The starting design is an antibody Fv that sits against a largely helical patch of the autoinducer 2-degrading protein LsrG from Pseudomonadota. All structures and outcomes here are computed, and none is measured.

Target sequence: MYVVTVTFDVKGAFYDAFLRLVKKNASLSKEETGCRQFDVCTDNANNQVFLYEKYDSRQAFEHHLVTAHFFSFEQACIGKLDNKKVQCFEEIWPLQEE

Starting design: VH: EVQLVQSGAEVKKPGSSVKVSCKASGGTFSKYAFSWVRQAPGQGLEWMGVILIDFDVTNYAQKFQGRVTITADESTSTAYMELSSLRSEDTAVYYCARTKSSGIWGVFGYWGQGTLVTVSS VL: NFMLTQPHSVSESPGKTVTISCTRSSGDIGTGLVQWYQQRPGSAPTTVIYENNKRPSGVPDRFSGSIDSSSNSASLTISGLKTEDEADYYCQSYDYSVRSPVFGGGTKLTVL

Backbone model:
């Protein structure tokens, strides 16, 4: 298991567009063979979005990074964020079966 | 069978432009990413840019920003690369490359035969 | 931004095994999927390894790819060398910081 968390602080003028884009990326990411979970959490009052992503392995996450939908999402966000923080975790409790 | 067939060799003068075509067969054209990669005589491979057709997105290497334009025509299943303000240093073989799988772009699975572009005064 | 460094040339006899290295200058080799391309003289490149260790259909199983985290490198291994394997070989990975593919400088394989 490989967990990735992402926090976006989004520029206010872009926030509604960002919500549409990140949900489209999440939906397509869930179709990836190696992606087990991709949750989008929102704090609309602060224009903040948190992603919880779970992959079968680090290699499955690396595969995600070269998908067209992820590339398209990243391109749409250039210059539109105040901050982005990515964290990666290899140890998860409790252990998930299947 | 996947095939990428490129347009023929061209000889250009400095300051002009060239547009190279890449006709693709095999699979659904719009589902793939197409990159352009060049190779100067005796040199290695140099990535120029990519088009993600279904997403209508292009990305260019910084070196070529402002001089390269990559487009696609879905009705003819053809990708194009146009390089402007040509210099003698742009003399190279230009390759199109398609992704191995639909929905993936950073992995080149198939290559065209190459197009020699010679820029001479 | 990182670079991929390959030896300029390698040589080996028919029937033997050769390994071509591809060393990443910064960051972890495991954070980018590694491809290998074969280019015979006068020809377009062809893909012999993708996604670190996978072979396209039609590529012999004597071609294999691997990743070594301790040396921060990828390797292409060709066993049972044949004279038709004489070519230039390029590794390629992806640099997420600049959203661009990165190619190694290429290795000329001579089969003596």
């Amino acid at each position: 298991m490989y967990v990735v968390t992402v926090t976006f602080d989004v520029k206010g003028a872009f926030y509604d567009a960002f919500l549409r884009l990140v949900k489209k990326n999440a939906s397509l990411s869930k179709e990836e063979t190696g992606c087990r979970q991709f949750d989008v959490c929102t704090d609309n009052a602060n224009n903040q979005v948190f992603l919880y992503e779970k992959y079968d392995s680090r290699q499955a996450f690396e595969h995600h990074l070269v998908t067209a939908h992820f590339f398209s999402f990243e391109q749409a966000c250039i210059g539109k964020l105040d901050n982005k923080k990515v964290q990666c975790f290899e140890e998860i409790w409790p252990l998930q079966e299947e | 069978e996947v095939q990428l067939v490129q347009s023929g060799a061209e000889v250009k003068k400095p300051g002009s432009s060239v547009k190279v075509s890449c006709k693709a067969s095999g699979g659904t054209f719009s589902k793939y990413a197409f990159s352009w990669v060049r190779q100067a005589p005796g040199q290695g491979l140099e990535w120029m840019g990519v088009i993600l057709i279904d997403f209508d997105v292009t990305n260019y290497a910084q070196k070529f920003q402002g001089r390269v334009t990559i487009t696609a025509d879905e009705s003819t299943s053809t990708a194009y690369m146009e390089l402007s303000s040509l210099r003698s240093e742009d003399t190279a073989v230009y390759y199109c490359a398609r992704t191995k799988s639909s929905g993936i772009w950073g992995v080149f699975g198939y290559w065209g035969q190459g197009t020699l572009v010679t820029v001479s005064s | 931004n990182f670079m991929l460094t390959q030896p300029h040339s390698v040589s080996e006899s028919p029937g033997k095994t050769v390994t071509i290295s591809c060393t990443r200058s910064s960051g972890d080799i495991g954070t980018g999927l590694v491809q290998w391309y074969q280019q015979r003289p006068g020809s377009a490149p062809t893909t012999v390894i993708y996604e670190n260790n996978k072979r396209p259909s039609g590529v012999p199983d004597r071609f294999s790819g691997s990743i070594d985290s301790s040396s921060n490198s990828a390797s292409l291994t060709i066993s049972g060398l044949k004279t038709e394997d004489e070519a230039d070989y390029y590794c390629q990975s992806y640099d997420y910081s600049v959203r661009s593919p990165v190619f190694g400088g290429g290795t000329k394989l001579t089969v003596l």

Numbering runs sequentially along each chain. Binder residues are marked heavy or light, and all others belong to the target.

In CDR-H3, heavy G103 and W105 form backbone hydrogen bonds with target A68 and V66, while heavy I104 rests against target H63, V66 and T67. CDR-H2 covers the area around target A68 and F71. Light D28 forms a salt bridge with target R58, and light R99 with target E74.

## Heavy G103

How does G to E at heavy position 103 rate as a change to binding? Beneficial, the prediction says. Glutamate keeps glycine's backbone hydrogen bond to target A68 and adds a side chain that lies against T67, which plausibly explains the gain. Heavy V57 also picks up target S72. The swap is carried forward.

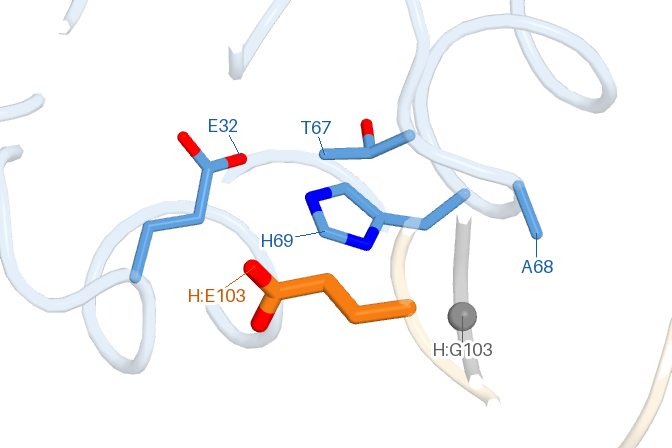
G to E at heavy position 103, with the old side chain gray, the new one orange, and target E32, T67, A68 and H69 blue. Dashes in these pictures mark polar contacts in a single prediction; some don't hold up in repeat predictions, and the text doesn't count them.

## Light Y96

How does Y to R at light position 96 fare against the best design so far? It is predicted to fare better. Arginine keeps tyrosine's contact with target L65, reaches F70 and forms a salt bridge with E74, whose negative charge probably favors it. Elsewhere, heavy E103 meets target E32, and light R99 hydrogen-bonds to the backbone of target F71. This swap is also kept.

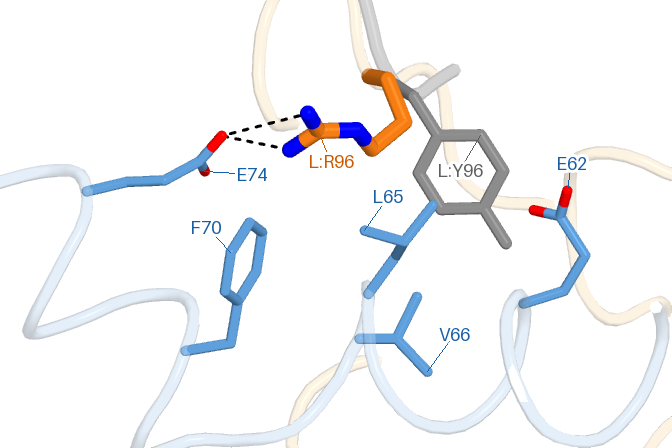
Y to R at light position 96, with target L65, F70 and E74.

## Light L33

Does L to F at light position 33 weaken the interaction? No, the modelled interaction is essentially unaffected. Leucine now touches target H63 and V66, and the larger ring extends to Q59 and E62 as well. The wider contact brings no clear benefit, so leucine stays.

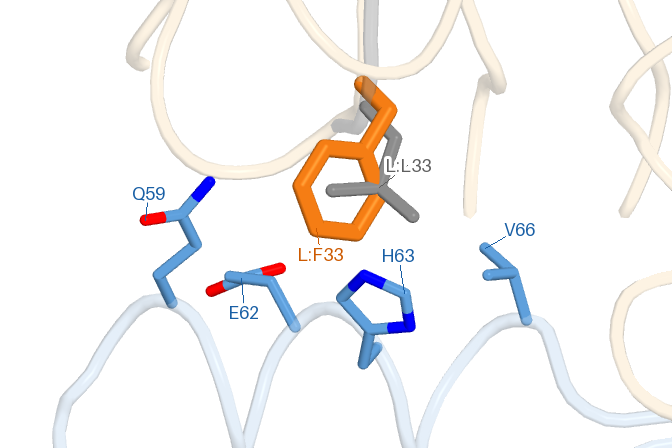
L to F at light position 33, with target Q59, E62, H63 and V66.

## Heavy S101

Can the mutant with S to T at heavy position 101 out-bind the best design so far? No, it is predicted to fall short. Serine has no lasting contact, whereas threonine makes a backbone hydrogen bond with target H69. However, the binder shifts. Despite new contacts with target K24, F71 and S72, heavy L52 and F55 both leave target A68, and heavy F55 loses target L28. Those losses may outweigh the gains.

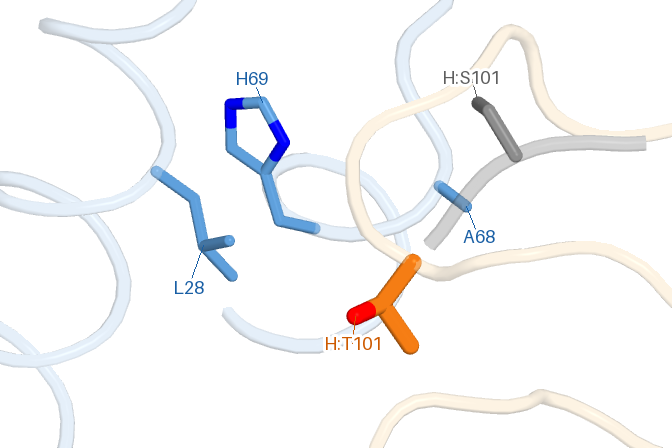
S to T at heavy position 101, with the old binder laid onto the new pose beside target L28, A68 and H69.

## Heavy W105

Up, down or flat: where does W to R at heavy position 105 send predicted binding? Far down. Tryptophan lies against target F71 and bonds backbone to backbone with V66. The arginine mutant cannot be placed reliably, so its contacts are unknown. A flexible, charged side chain is probably a poor substitute for a broad ring on this hydrophobic surface.

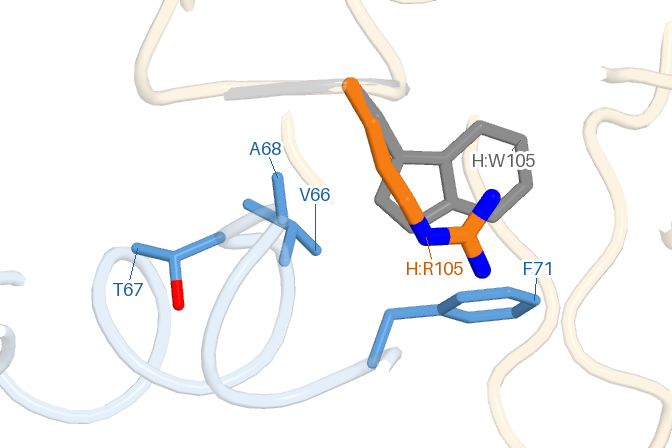
W to R at heavy position 105, with target V66, T67, A68 and F71.

## Heavy S102

How does S to M at heavy position 102 rate for binding? Neutral, by the prediction. Serine only grazes target A68, and the longer methionine does no more, so serine stays.

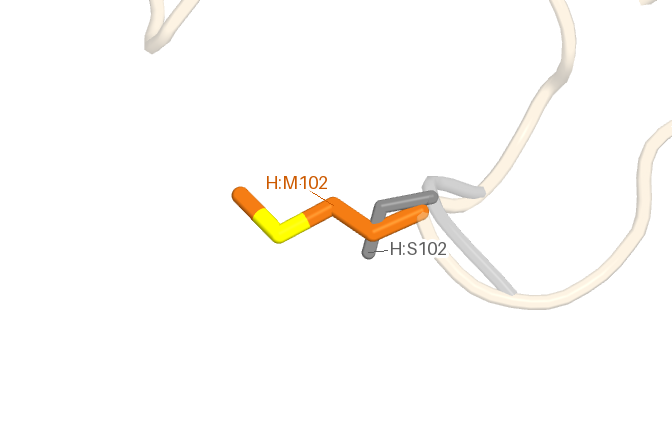
S to M at heavy position 102, with no target residue near enough to draw.

## Heavy E103

How does E to D at heavy position 103 compare with the best design so far? It is predicted to fare worse. Aspartate retains the backbone bond to target A68 but gives up glutamate's contacts with E32, H63 and T67. Since the charge is unchanged, reach seems to be what matters, which also fits glycine ranking below glutamate.

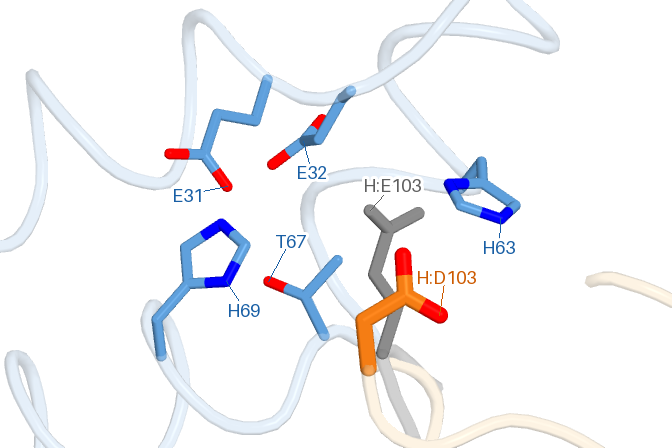
E to D at heavy position 103, with target E32, H63 and T67.

## Heavy F55

Does F to L at heavy position 55 loosen the interaction? No, computed binding is about the same. Leucine holds on to target A68 and S72 while losing the ring's contacts with L28 and H69. A smaller hydrophobic side chain appears sufficient, but offers no advantage, and phenylalanine remains.

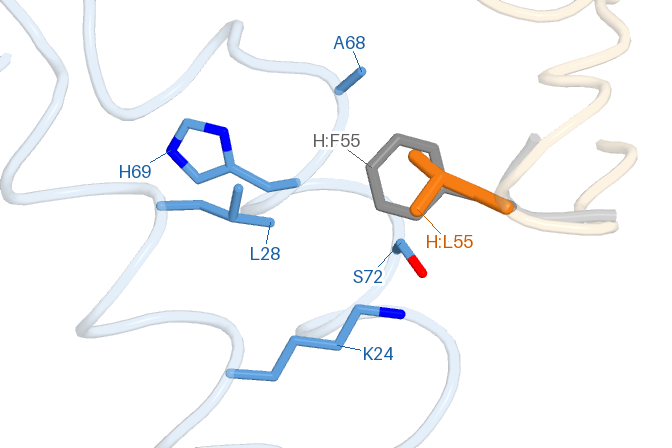
F to L at heavy position 55, with target L28, A68, H69 and S72.

## Light E51

Can E to L at light position 51 beat the best design so far? No, the prediction is a tie. Glutamate only brushes target H63, while leucine settles against it. That closer fit apparently adds little, and the swap is not kept.

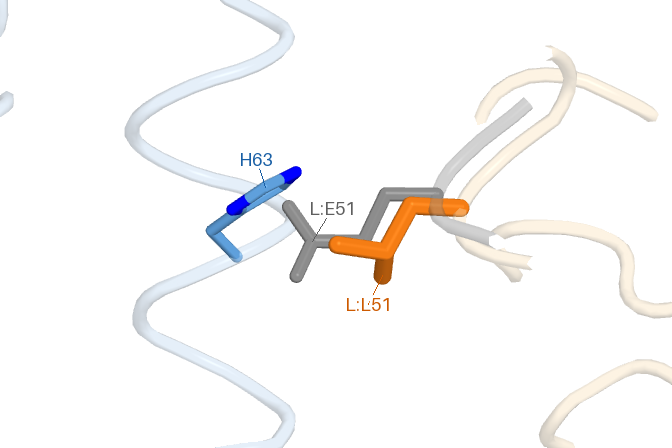
E to L at light position 51, with target H63.

## A ring at light position 51

Does E to F at light position 51 leave predicted binding up, down or flat? Flat. In place of glutamate's glancing contact, phenylalanine leans on target H63 and makes a backbone hydrogen bond to Q59. Light G32 gains one to target E62. These added contacts do not explain the tie, and glutamate stays.

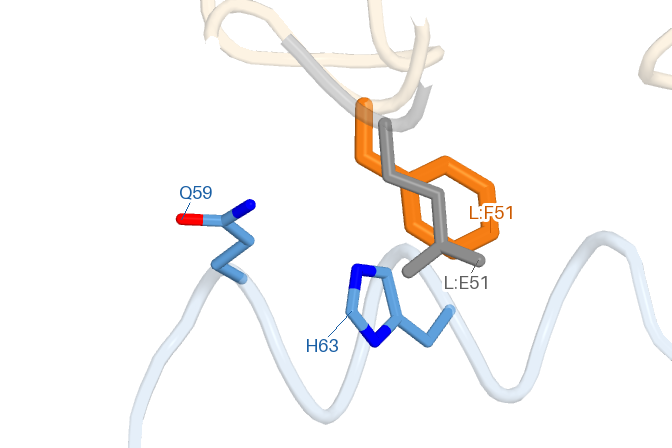
E to F at light position 51, with target Q59 and H63.

## A polar side chain at light position 33

How does L to T at light position 33 rate? Its expected effect on binding is neutral. The smaller threonine loses leucine's hold on target H63 and V66. Heavy E103 also leaves target E32, heavy W105 loses its backbone bond, and light D28 loses its salt bridge. The contacts do not show why this costs so little. Leucine is retained.

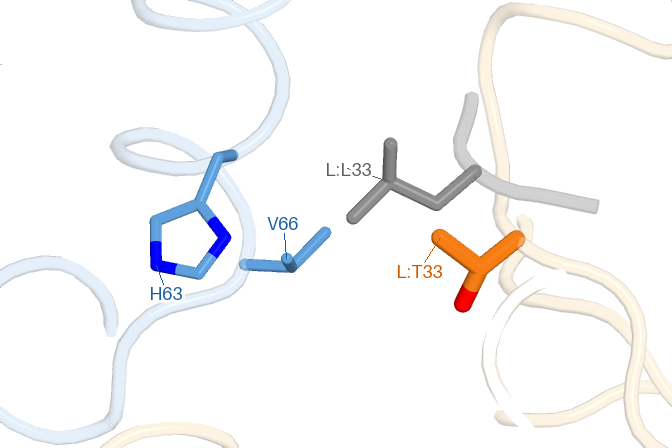
L to T at light position 33, with target H63 and V66.

## Light D28

How does D to Y at light position 28 fare beside the best design so far? About equally, as modelled. Aspartate's salt bridge with target R58 disappears, and tyrosine finds no stable partner. The bridge may contribute little, as is common when water competes for the charges. Aspartate stays.

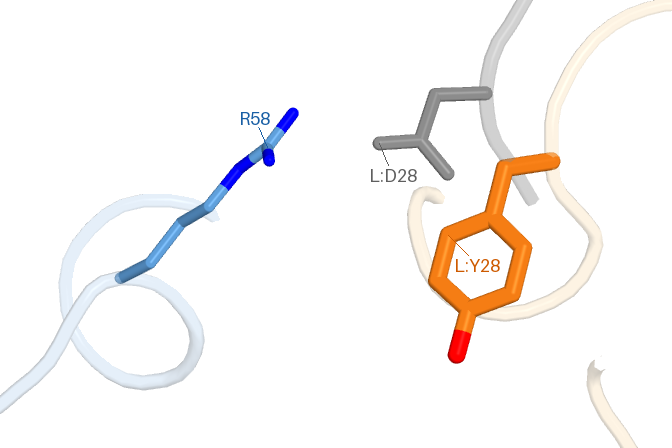
D to Y at light position 28, with target R58.

## Heavy G106

Does G to Y at heavy position 106 weaken the interaction? Yes, it is predicted to. Glycine hardly reaches target V66, and tyrosine does make contact there. But heavy I104 comes away from target V66 and T67, and heavy E103 from target E32. The bulky ring seems to win its place at the expense of its loop neighbours.

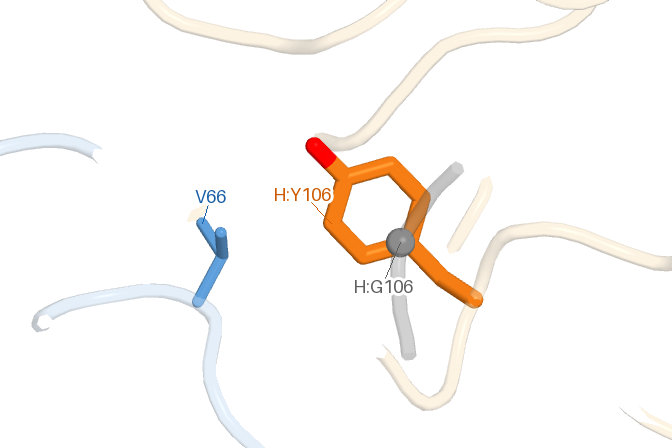
G to Y at heavy position 106, with target V66.

## A small side chain at light position 51

Can the mutant with E to S at light position 51 out-bind the best design so far? No, it ties in the prediction. A faint contact with target H63 gives way to an equally faint one with Q59, and the swap is set aside. With glutamate, leucine, phenylalanine and serine ranking alike, neither charge nor size seems to matter much here.

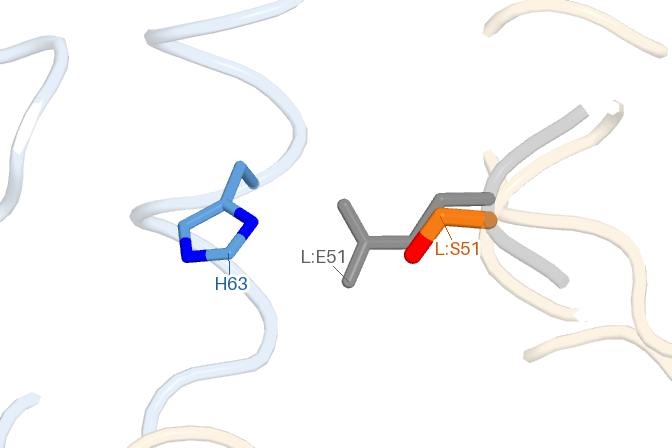
E to S at light position 51, with target H63.

## Heavy V57

Up, down or flat: what does V to N at heavy position 57 do to computed binding? Flat. Valine touches target F71 and Q75. Asparagine leaves F71 but hydrogen-bonds to S72 and Q75. Meanwhile, heavy E103 parts from target E32, and light D28 from target R58. The new polar bonds may roughly repay the losses, and valine remains.

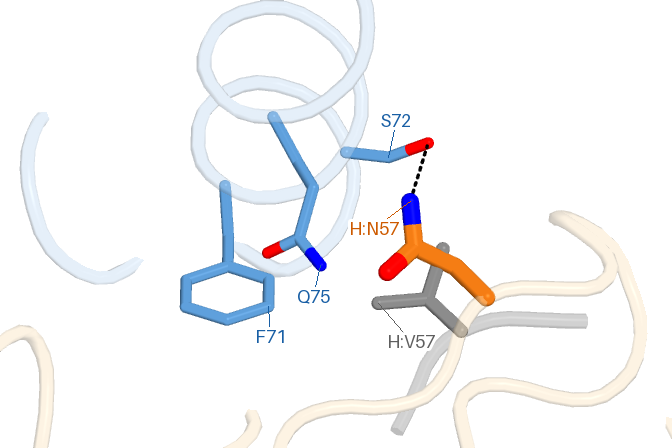
V to N at heavy position 57, with target F71, S72 and Q75.

## A branched side chain at heavy position 106

How does G to I at heavy position 106 rate as a change to binding? Strongly beneficial, by the prediction. Where glycine only skims target V66, isoleucine nestles against it, without the neighbouring losses seen with tyrosine. A compact hydrophobic side chain probably fills the space beside this valine without crowding the loop. The swap is kept.

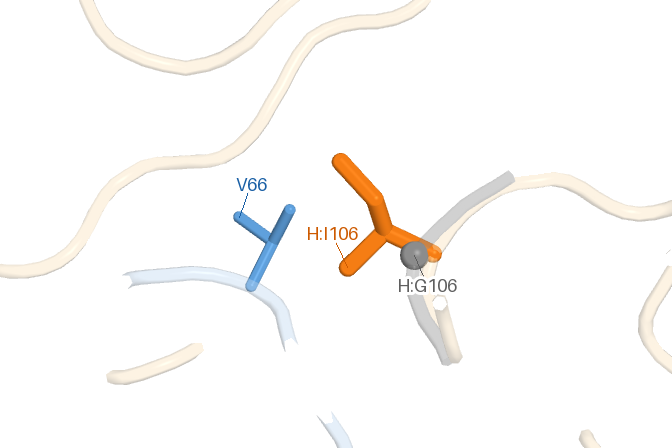
G to I at heavy position 106, with target V66.

## What the target wants

The best design overall ranks far above the start in predicted binding. It combines G to E at heavy position 103, Y to R at light position 96 and G to I at heavy position 106.

Final design: VH: EVQLVQSGAEVKKPGSSVKVSCKASGGTFSKYAFSWVRQAPGQGLEWMGVILIDFDVTNYAQKFQGRVTITADESTSTAYMELSSLRSEDTAVYYCARTKSSEIWIVFGYWGQGTLVTVSS VL: NFMLTQPHSVSESPGKTVTISCTRSSGDIGTGLVQWYQQRPGSAPTTVIYENNKRPSGVPDRFSGSIDSSSNSASLTISGLKTEDEADYYCQSYDRSVRSPVFGGGTKLTVL

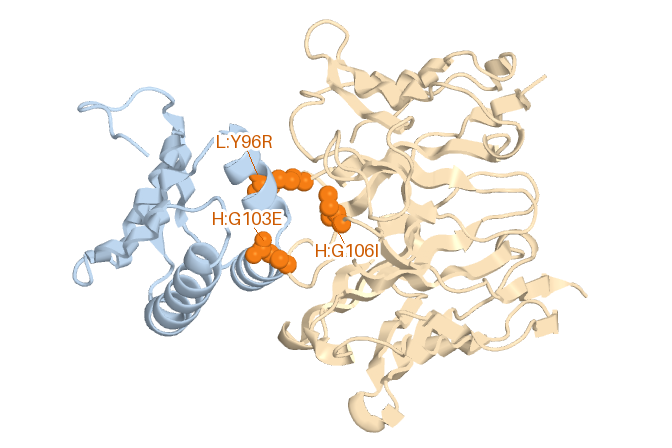
The whole final complex, with the target pale blue, the binder pale orange, and side chains that differ from the start as orange spheres.

The predictions favor an interface built around CDR-H3, with its backbone bonded to target V66 and A68. They prefer the reach of glutamate at heavy 103, beside target T67, the ring of tryptophan at heavy 105, against target F71, and a compact hydrophobic isoleucine at heavy 106, against target V66. Heavy I104 and CDR-H2 supply the surrounding packing. Near the acidic target E74, they favor arginine at light 96, alongside light R99.

Light positions 28, 33 and 51 and heavy positions 55, 57 and 102 tolerate the swaps tried, so extra contacts alone are no promise of better predicted binding. The swaps to avoid all lie in CDR-H3: threonine at heavy 101, which shifts the pose, a shorter side chain at heavy 103, bulky tyrosine at heavy 106 and, above all, arginine in place of heavy W105.